Designing a minibinder for a Mesobacillus zeae carrier domain

The site on this carrier domain-containing protein poses a mixed chemical problem: nonpolar side chains on helices and loops lie among acidic ones. A binder has to cover the oily surface while accommodating the negative charges beside it.

Target sequence: MDFDIPAGGLYLDTKLKDIDISVLKDVISSFSQDYKPRNDISMNDHLVDDLGIDSIALISLVISLEDHFHINITDDMMVPENFETVSSVSIMINTLLERLHG

Starting binder, 88 residues: SKEEEIERKMIKRLKFFISFLIKEKAKEYPPEEVEKVIEIVQEDIEKAAKLLSKRYGVPISEEALEEVKEEKAEEAKEVFEEKKKKLQ

A model of the two together, with the target as the first chain:
């Protein structure tokens, strides 16, 4: 089951703006401790505690996210809450894409 | 200059990732092991600086790197002291 539930009541309209969750999970999978496959990654997984992404892997993850989604993660987004879970990362990326594309 | 702006952003990112590391290690290590965490922090600062410099093509000066190490050692001590107070 794909995780495709955005916040709010305009589900179909916001889904057109949402990032491809399978791409996000593929990127995160490549930095997980055991190369946990995309289908085994939950949106509620903690990057460190559940996926084993250490601080060095987190740096590489940030670089890879910027490359795959064509974004620059700005200083105001470099806060711990944005890197807590897979869902936190997804929300951050969507916010940055909305800033770029409106 | 562009290189100075890139270095400043790299240093901000370095500091963020190390603060993230310190907070995660504070969940894992008891307060009496803070010196072990500081050793990990100093090793990871070196590794992180190399990754960032390689990716963005700009070196982080050794003076800036030493300042980050000193700052993060003090931050680790502060974080673990706060943990110790909460366990009382």
């Amino acid at each position: 089951m794909d995780f495709d539930i955005p916040a709010g009541g305009l589900y179909l309209d916001t889904k057109l703006k949402d990032i491809d969750i399978s791409v996000l999970k593929d990127v995160i999978s490549s930095f997980s401790q055991d190369y946990k496959p995309r289908n085994d990654i939950s949106m509620n997984d903690h990057l460190v505690d559940d996926l084993g992404i250490d601080s060095i892997a987190l740096i590489s993850l940030v670089i890879s996210l910027e490359d795959h989604f064509h974004i620059n993660i700005t200083d105001d987004m470099m806060v711990p809450e944005n890197f807590e879970t897979v869902s936190s990362v997804s929300i951050m990326i969507n916010t940055l894409l909305e800033r770029l594309h409106g | 200059s562009k290189e100075e702006e890139i270095e400043r952003k790299m240093i901000k990112r370095l500091k963020f990732f190390i603060s993230f590391l310190i907070k995660e290690k504070a969940k894992e290590y008891p307060p009496e092991e803070v010196e072990k965490v500081i050793e990990i922090v100093q090793e990871d600062i070196e590794k992180a600086a190399k990754l960032l410099s390689k990716r963005y093509g700009v070196p982080i000066s050794e003076e800036a790197l030493e300042e980050v190490k000193e700052e993060k050692a003090e931050e680790a001590k502060e974080v673990f002291e706060e943990k110790k107070k909460k366990l009382q």

All structures and binding changes here come from computation, and none is an experimental observation. Every mutation is in the binder, and each mutant is compared with the parent sequence, meaning the best design so far.

1. In binder helix 1, K9 has no steady target contact. In helix 2, D44 hydrogen-bonds to target S55 and L52 packs against target I59. Do K9D, D44N and L52M together compromise binding? Prediction: yes, they do. D9 sits near target D75, N44 trades the hydrogen bond for packing on target I56, and M52 only grazes I59. Charge repulsion and looser packing are both plausible causes.

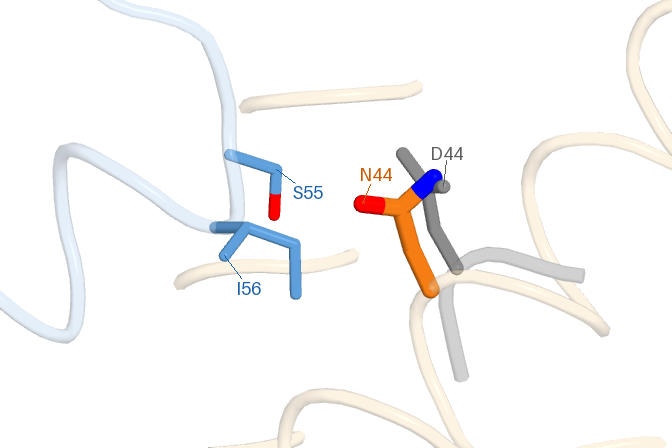
D44N beside target S55 and I56, with the old side chain in gray, the new one in orange and target residues in blue. Each close-up shows one of several predicted models, with close polar atoms joined by dashes; a bond that most other predictions lack is treated as absent in the text.

2. E24 in helix 1 rests on target V48, close to the like charge of target D49. Does E24R weaken the interaction? Prediction: no, it is essentially unaffected. Arginine keeps the V48 contact and forms a salt bridge with D49, perhaps too exposed to water to be worth much. The parent sequence stays.

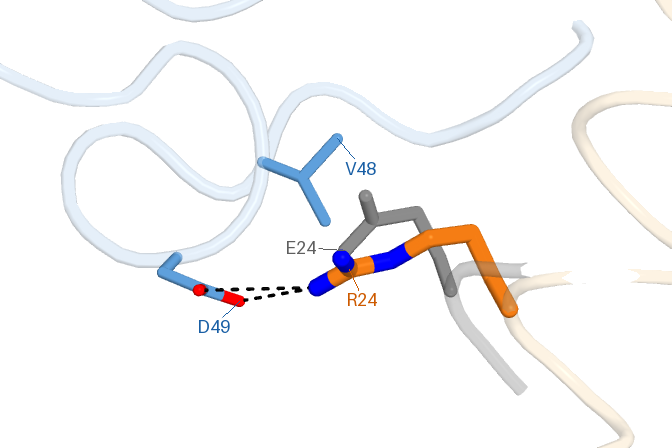
E24R with target V48 and D49.

3. L51 in helix 2 lightly brushes target I56 and S60. Is L51E good or bad for binding? Prediction: bad. Glutamate only skims S60. Binder K9 gains a hydrogen bond to target N72, but R13 loses its own, and D44 loses its bond to target S55. An acid may be unwelcome beside this largely nonpolar helix face.

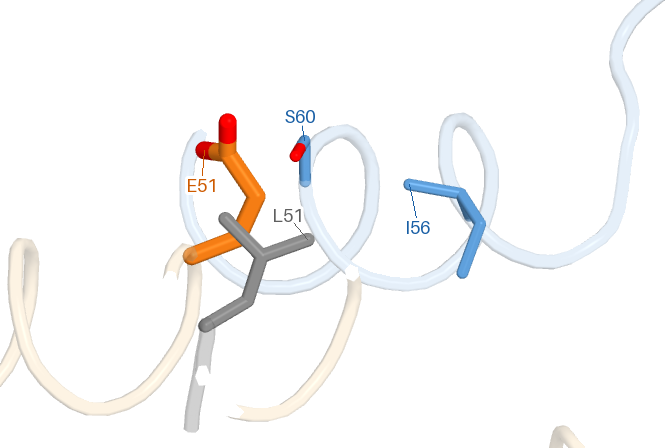
L51E with target I56 and S60.

4. K12 in helix 1 forms a salt bridge with target D75. R55 in helix 2 forms one with target D67 and packs against I63. If the budget covers only improvements, does K12F with R55H qualify? Prediction: it qualifies; binding goes up. F12 lies against target D75 and M78, H55 keeps the I63 contact, and binder R8 takes over the D75 bridge. Extra nonpolar burial may help, though neither mutation can be credited alone. This becomes the parent sequence.

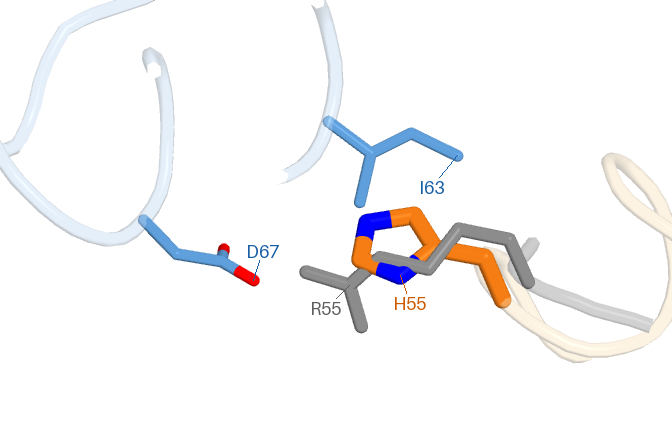
R55H with target I63 and D67.

5. F20 in helix 1 packs against target V48 and L58, and H55 against target I63. Does F20L with H55R compromise binding? Prediction: no, it matches the parent sequence, which is retained. L20 shifts to target P80, while R55 restores the D67 salt bridge. The changes may each be minor, or they may cancel.

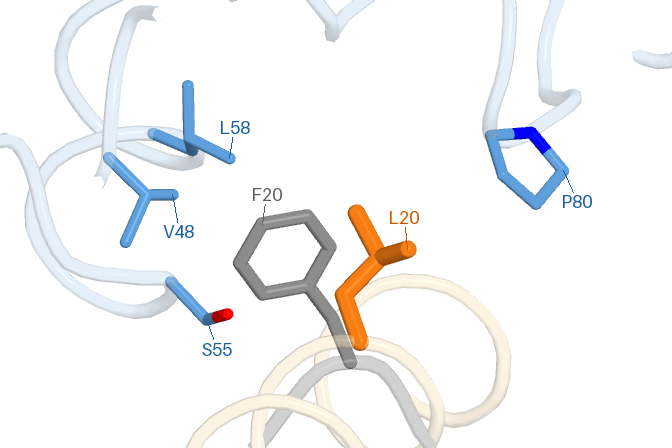
F20L with target V48, S55, L58 and P80.

6. R13 in helix 1 makes a salt bridge with target E66 and a hydrogen bond to the backbone of target I73. Does R13L weaken the interaction? Prediction: yes, it does. Leucine touches target M78 but can make neither polar link. Binder K9 picks up E66, apparently without replacing what arginine's long, charged, hydrogen-bonding side chain supplied.

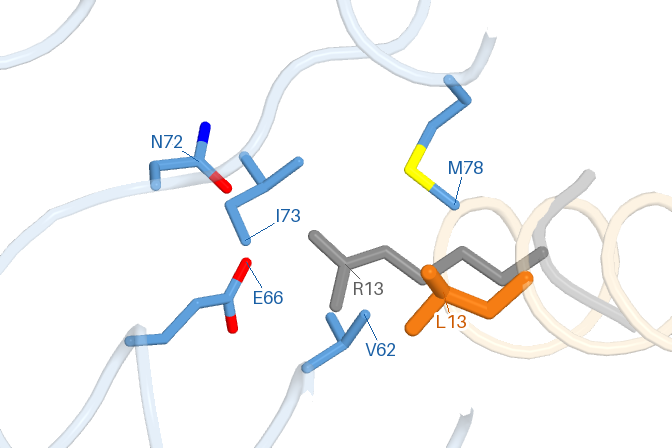
R13L with target V62, E66, N72, I73 and M78.

7. R8 in helix 1 pairs with target D75, F20 lies on target V48 and L58, and L51 on target I59. Are R8P, F20T and L51Y together good or bad for binding? Prediction: bad. Y51 spreads across target I59, S60 and I63, but P8 has no steady contact and T20 moves to target S55. Lost packing, the missing bridge or proline's disruption of a helix could each be responsible.

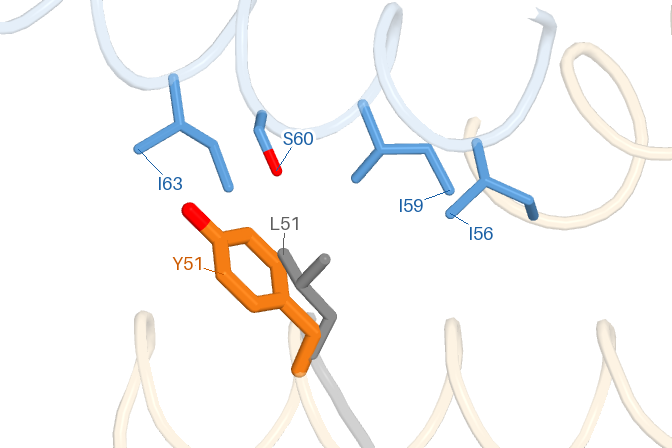
L51Y with target I56, I59, S60 and I63.

8. R13 holds target E66 and I73, F16 in helix 1 covers target M78, V79, P80 and F83, and E24 now just grazes target V48. Does combining R13S, F16M and E24A earn a place in an improvements-only budget? Prediction: it doesn't; binding drops sharply. M16 keeps all four neighbours, S13 touches only M78, and A24 has no steady contact. Losing arginine probably contributes, as in mutant 6, though the other mutations may add to the cost.

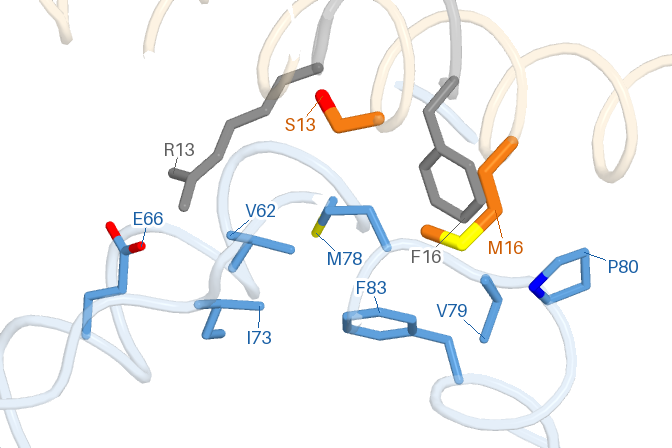
F16M and R13S with target V62, E66, I73, M78, V79, P80 and F83.

9. F16 covers the target patch formed by M78, V79, P80 and F83, L21 in helix 1 skims target S55, and D44 now rests on target I56. Do F16Y, L21I and D44F compromise binding? Prediction: yes, severely. Y16 hydrogen-bonds to the M78 backbone but leaves P80 and F83. I21 packs against S55, F44 hardly reaches I56, and binder F12, F20 and L51 each lose a contact. The combination seems to unsettle packing across the interface.

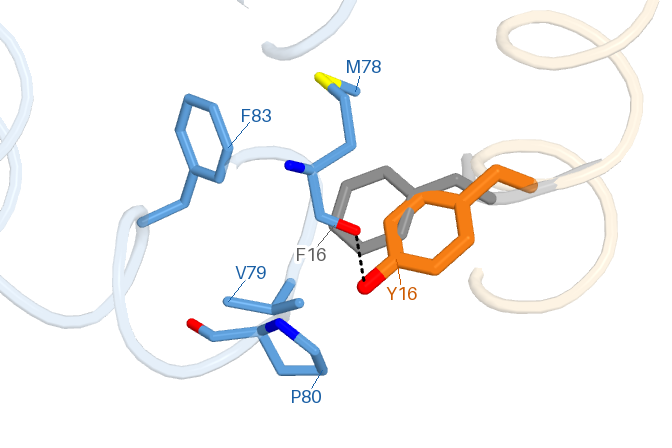
F16Y with target M78, V79, P80 and F83.

10. H55 sits against target I63. Does H55Y weaken the interaction? Prediction: no, there is little change. Tyrosine keeps I63 and both packs against and hydrogen-bonds to target D67. That bond may merely replace one with water, and histidine stays.

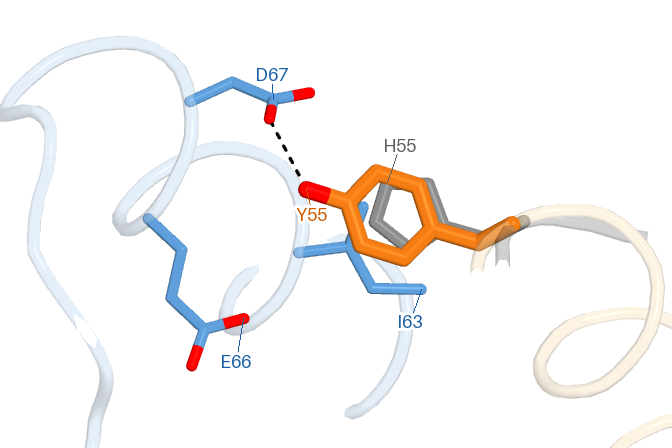
H55Y with target I63, E66 and D67.

11. A26 in helix 1 has no steady target contact. In helix 2, A48 grazes target I56 and I59, and L51 packs against I59. Are A26E, A48G and L51I together good or bad for binding? Prediction: good. E26 still has no steady partner, and G48 and I51 touch the target only lightly. Elsewhere, binder R13 gains target M78 and F17 gains target F83. Helix 1 may be seated better, but the responsible mutation is unclear. All three join the parent sequence.

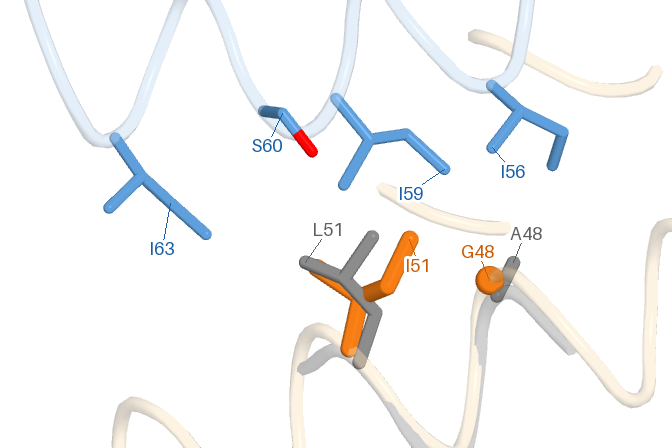
L51I and A48G with target I56, I59, S60 and I63.

12. F12 lies against target D75 and M78, and F16 against target M78, V79, P80 and F83. With funds only for improvements, does F12K with F16L qualify? Prediction: it doesn't; binding is flat. Both new residues keep the same neighbours, suggesting that aliphatic carbon can stand in for these rings. The parent sequence is unchanged.

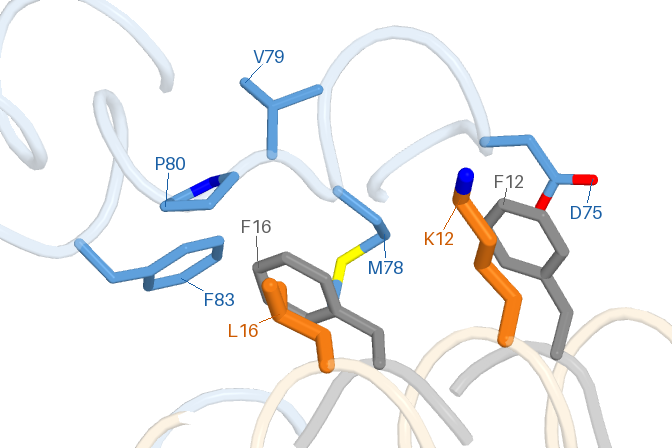
F16L and F12K with target D75, M78, V79, P80 and F83.

13. L21 now packs against target S55. Does L21G compromise binding? Prediction: no, it is an improvement. Glycine makes only faint contact with S55, and no new contact explains the gain. Possibly a bulky side chain crowded this small polar residue. G21 is carried forward.

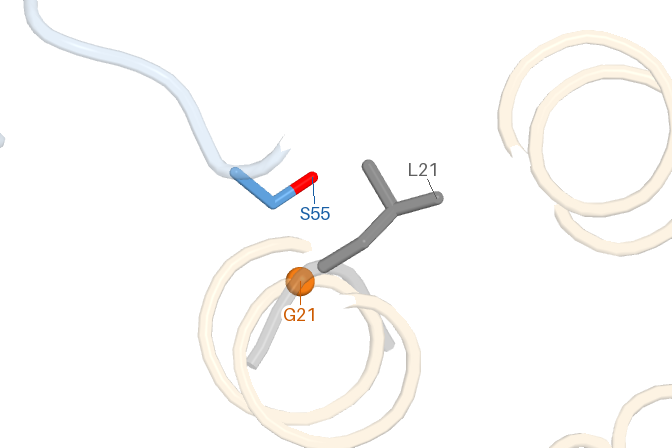
L21G with target S55.

14. R8 bridges to target D75, R13 engages target E66, I73 and M78, and F16 covers the target patch around P80. Do R8F, R13Y and F16V weaken the interaction? Prediction: yes, they weaken it. F8 has no steady contact. Y13 packs against target V62, E66 and M78 and hydrogen-bonds to E66, but lacks a positive charge. V16 reaches only M78, and binder F20 swings from target V48 and L58 to V79 and F83. Lost salt bridges and an underfilled patch are likely costs.

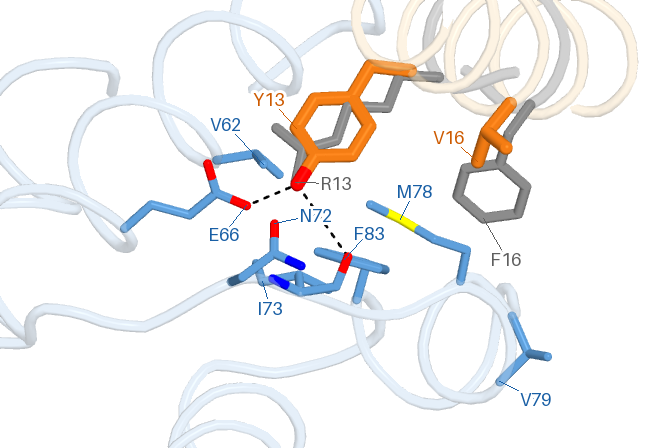
R13Y and F16V with target V62, E66, N72, I73, M78, V79 and F83.

15. F17 in helix 1 nestles among target L58, I59, V62, M78 and F83. Is F17R good or bad for binding? Prediction: bad. Arginine turns toward target I56 and I59, hydrogen-bonding to the I56 backbone and abandoning most of the pocket. Such nonpolar surroundings probably cannot compensate for burying a charge.

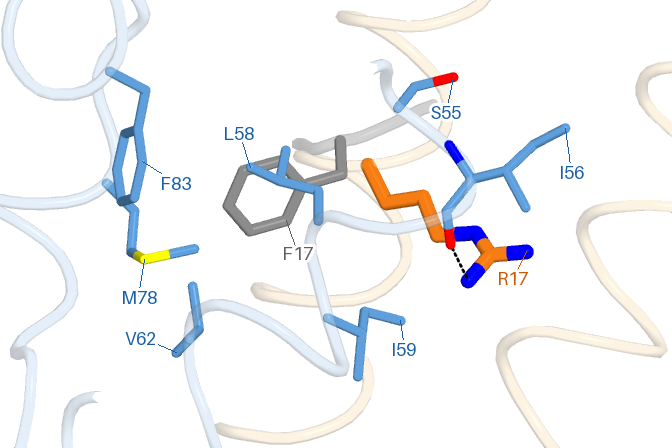
F17R with target S55, I56, L58, I59, V62, M78 and F83.

16. D44 rests on target I56. Does D44N alone merit a budget reserved for improvements? Prediction: it doesn't; binding holds level, so aspartate stays. Asparagine makes the same contact, suggesting that charge matters little here. This casts suspicion on the other mutations in mutant 1, although its parent sequence differed.

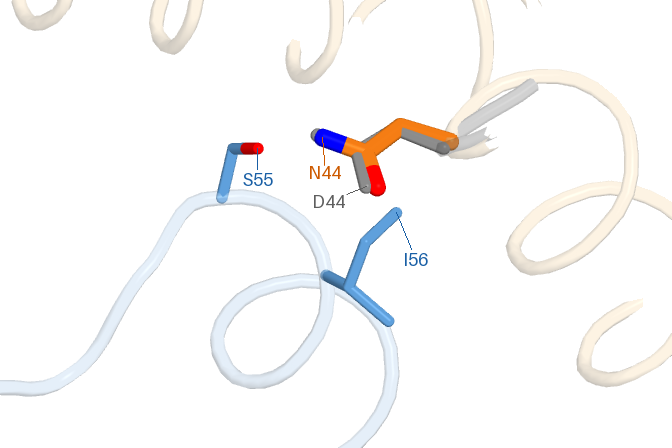
D44N with target S55 and I56.

17. Y56 in helix 2 now only brushes target E66. Does Y56K compromise binding? Prediction: no, it matches the parent sequence, which is kept. Lysine finds no steady partner despite the nearby acid, so this position appears peripheral.

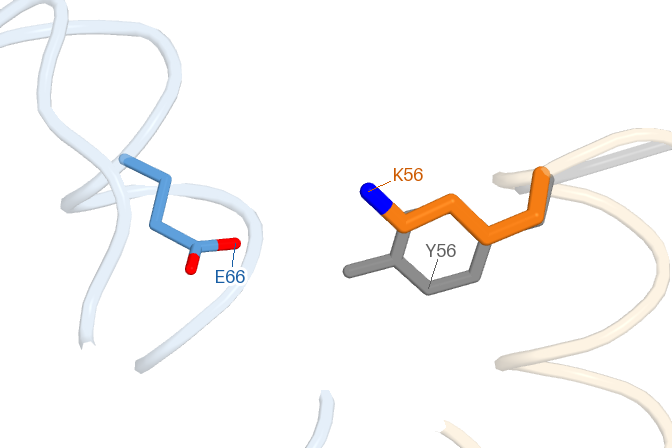
Y56K with target E66.

18. F16 covers target M78, V79, P80 and F83, F20 lies on target V48, L58 and P80, and H55 on target I63. Do F16Y, F20Y and H55I weaken the interaction? Prediction: yes, greatly. Y16 and Y20 hydrogen-bond to the backbones of V79 and F83 respectively, but both lose P80, while I55 keeps I63. The hydroxyls may pull the rings out of place, though neither is tested alone.

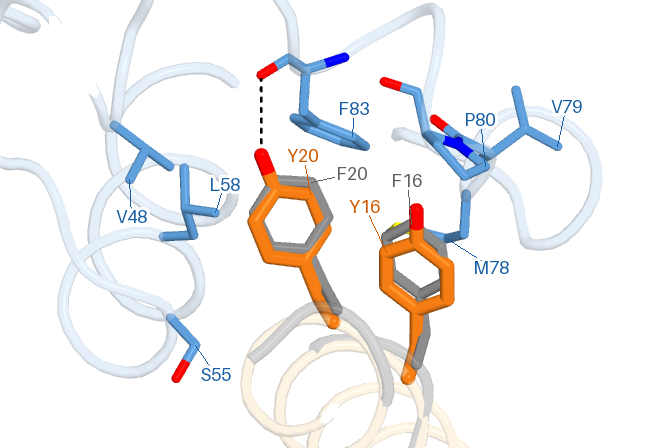
F16Y and F20Y with target V48, S55, L58, M78, V79, P80 and F83.

The best design is mutant 13, carrying K12F, L21G, A26E, A48G, L51I and R55H. Its modelled interface is confident, and it is predicted to bind far better than the starting design.

Final sequence: SKEEEIERKMIFRLKFFISFGIKEKEKEYPPEEVEKVIEIVQEDIEKGAKILSKHYGVPISEEALEEVKEEKAEEAKEVFEEKKKKLQ

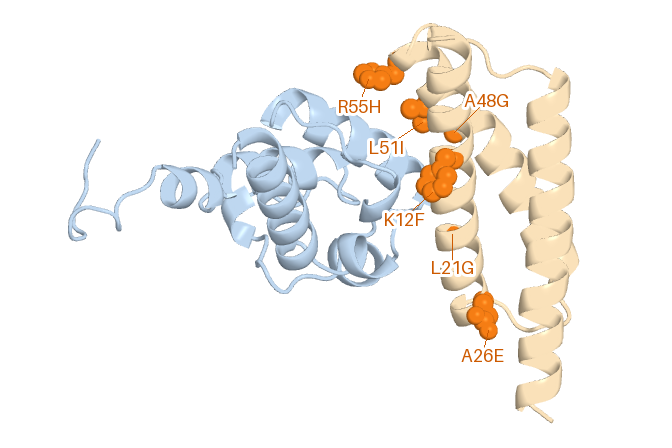
The final complex, with the target in pale blue, the binder in pale orange and side chains that differ from the start as orange spheres.

For this target, the predictions favor a nonpolar face on binder helix 1. F17 fills the pocket around target L58, I59 and V62, F16 covers target M78, V79, P80 and F83, and F20 lies on target V48, L58 and P80. Leucine appears tolerable at 16 or 20, though each was tried with a second mutation. Beside this face, the predictions favor arginine at 13 for target E66 and the I73 backbone, and glycine over leucine at 21, opposite target S55. The best design also pairs R8 with target D75 and, from helix 2, packs L52 and H55 against target I59 and I63.

The predictions argue against arginine at 17, glutamate at 51 and giving up R13. Tyrosine at 16 is suspect, since both combinations containing it fare much worse. Extra polar links to target D49 or D67 bring no predicted gain, so the priority is to keep the nonpolar core covered and its flanking arginine in place.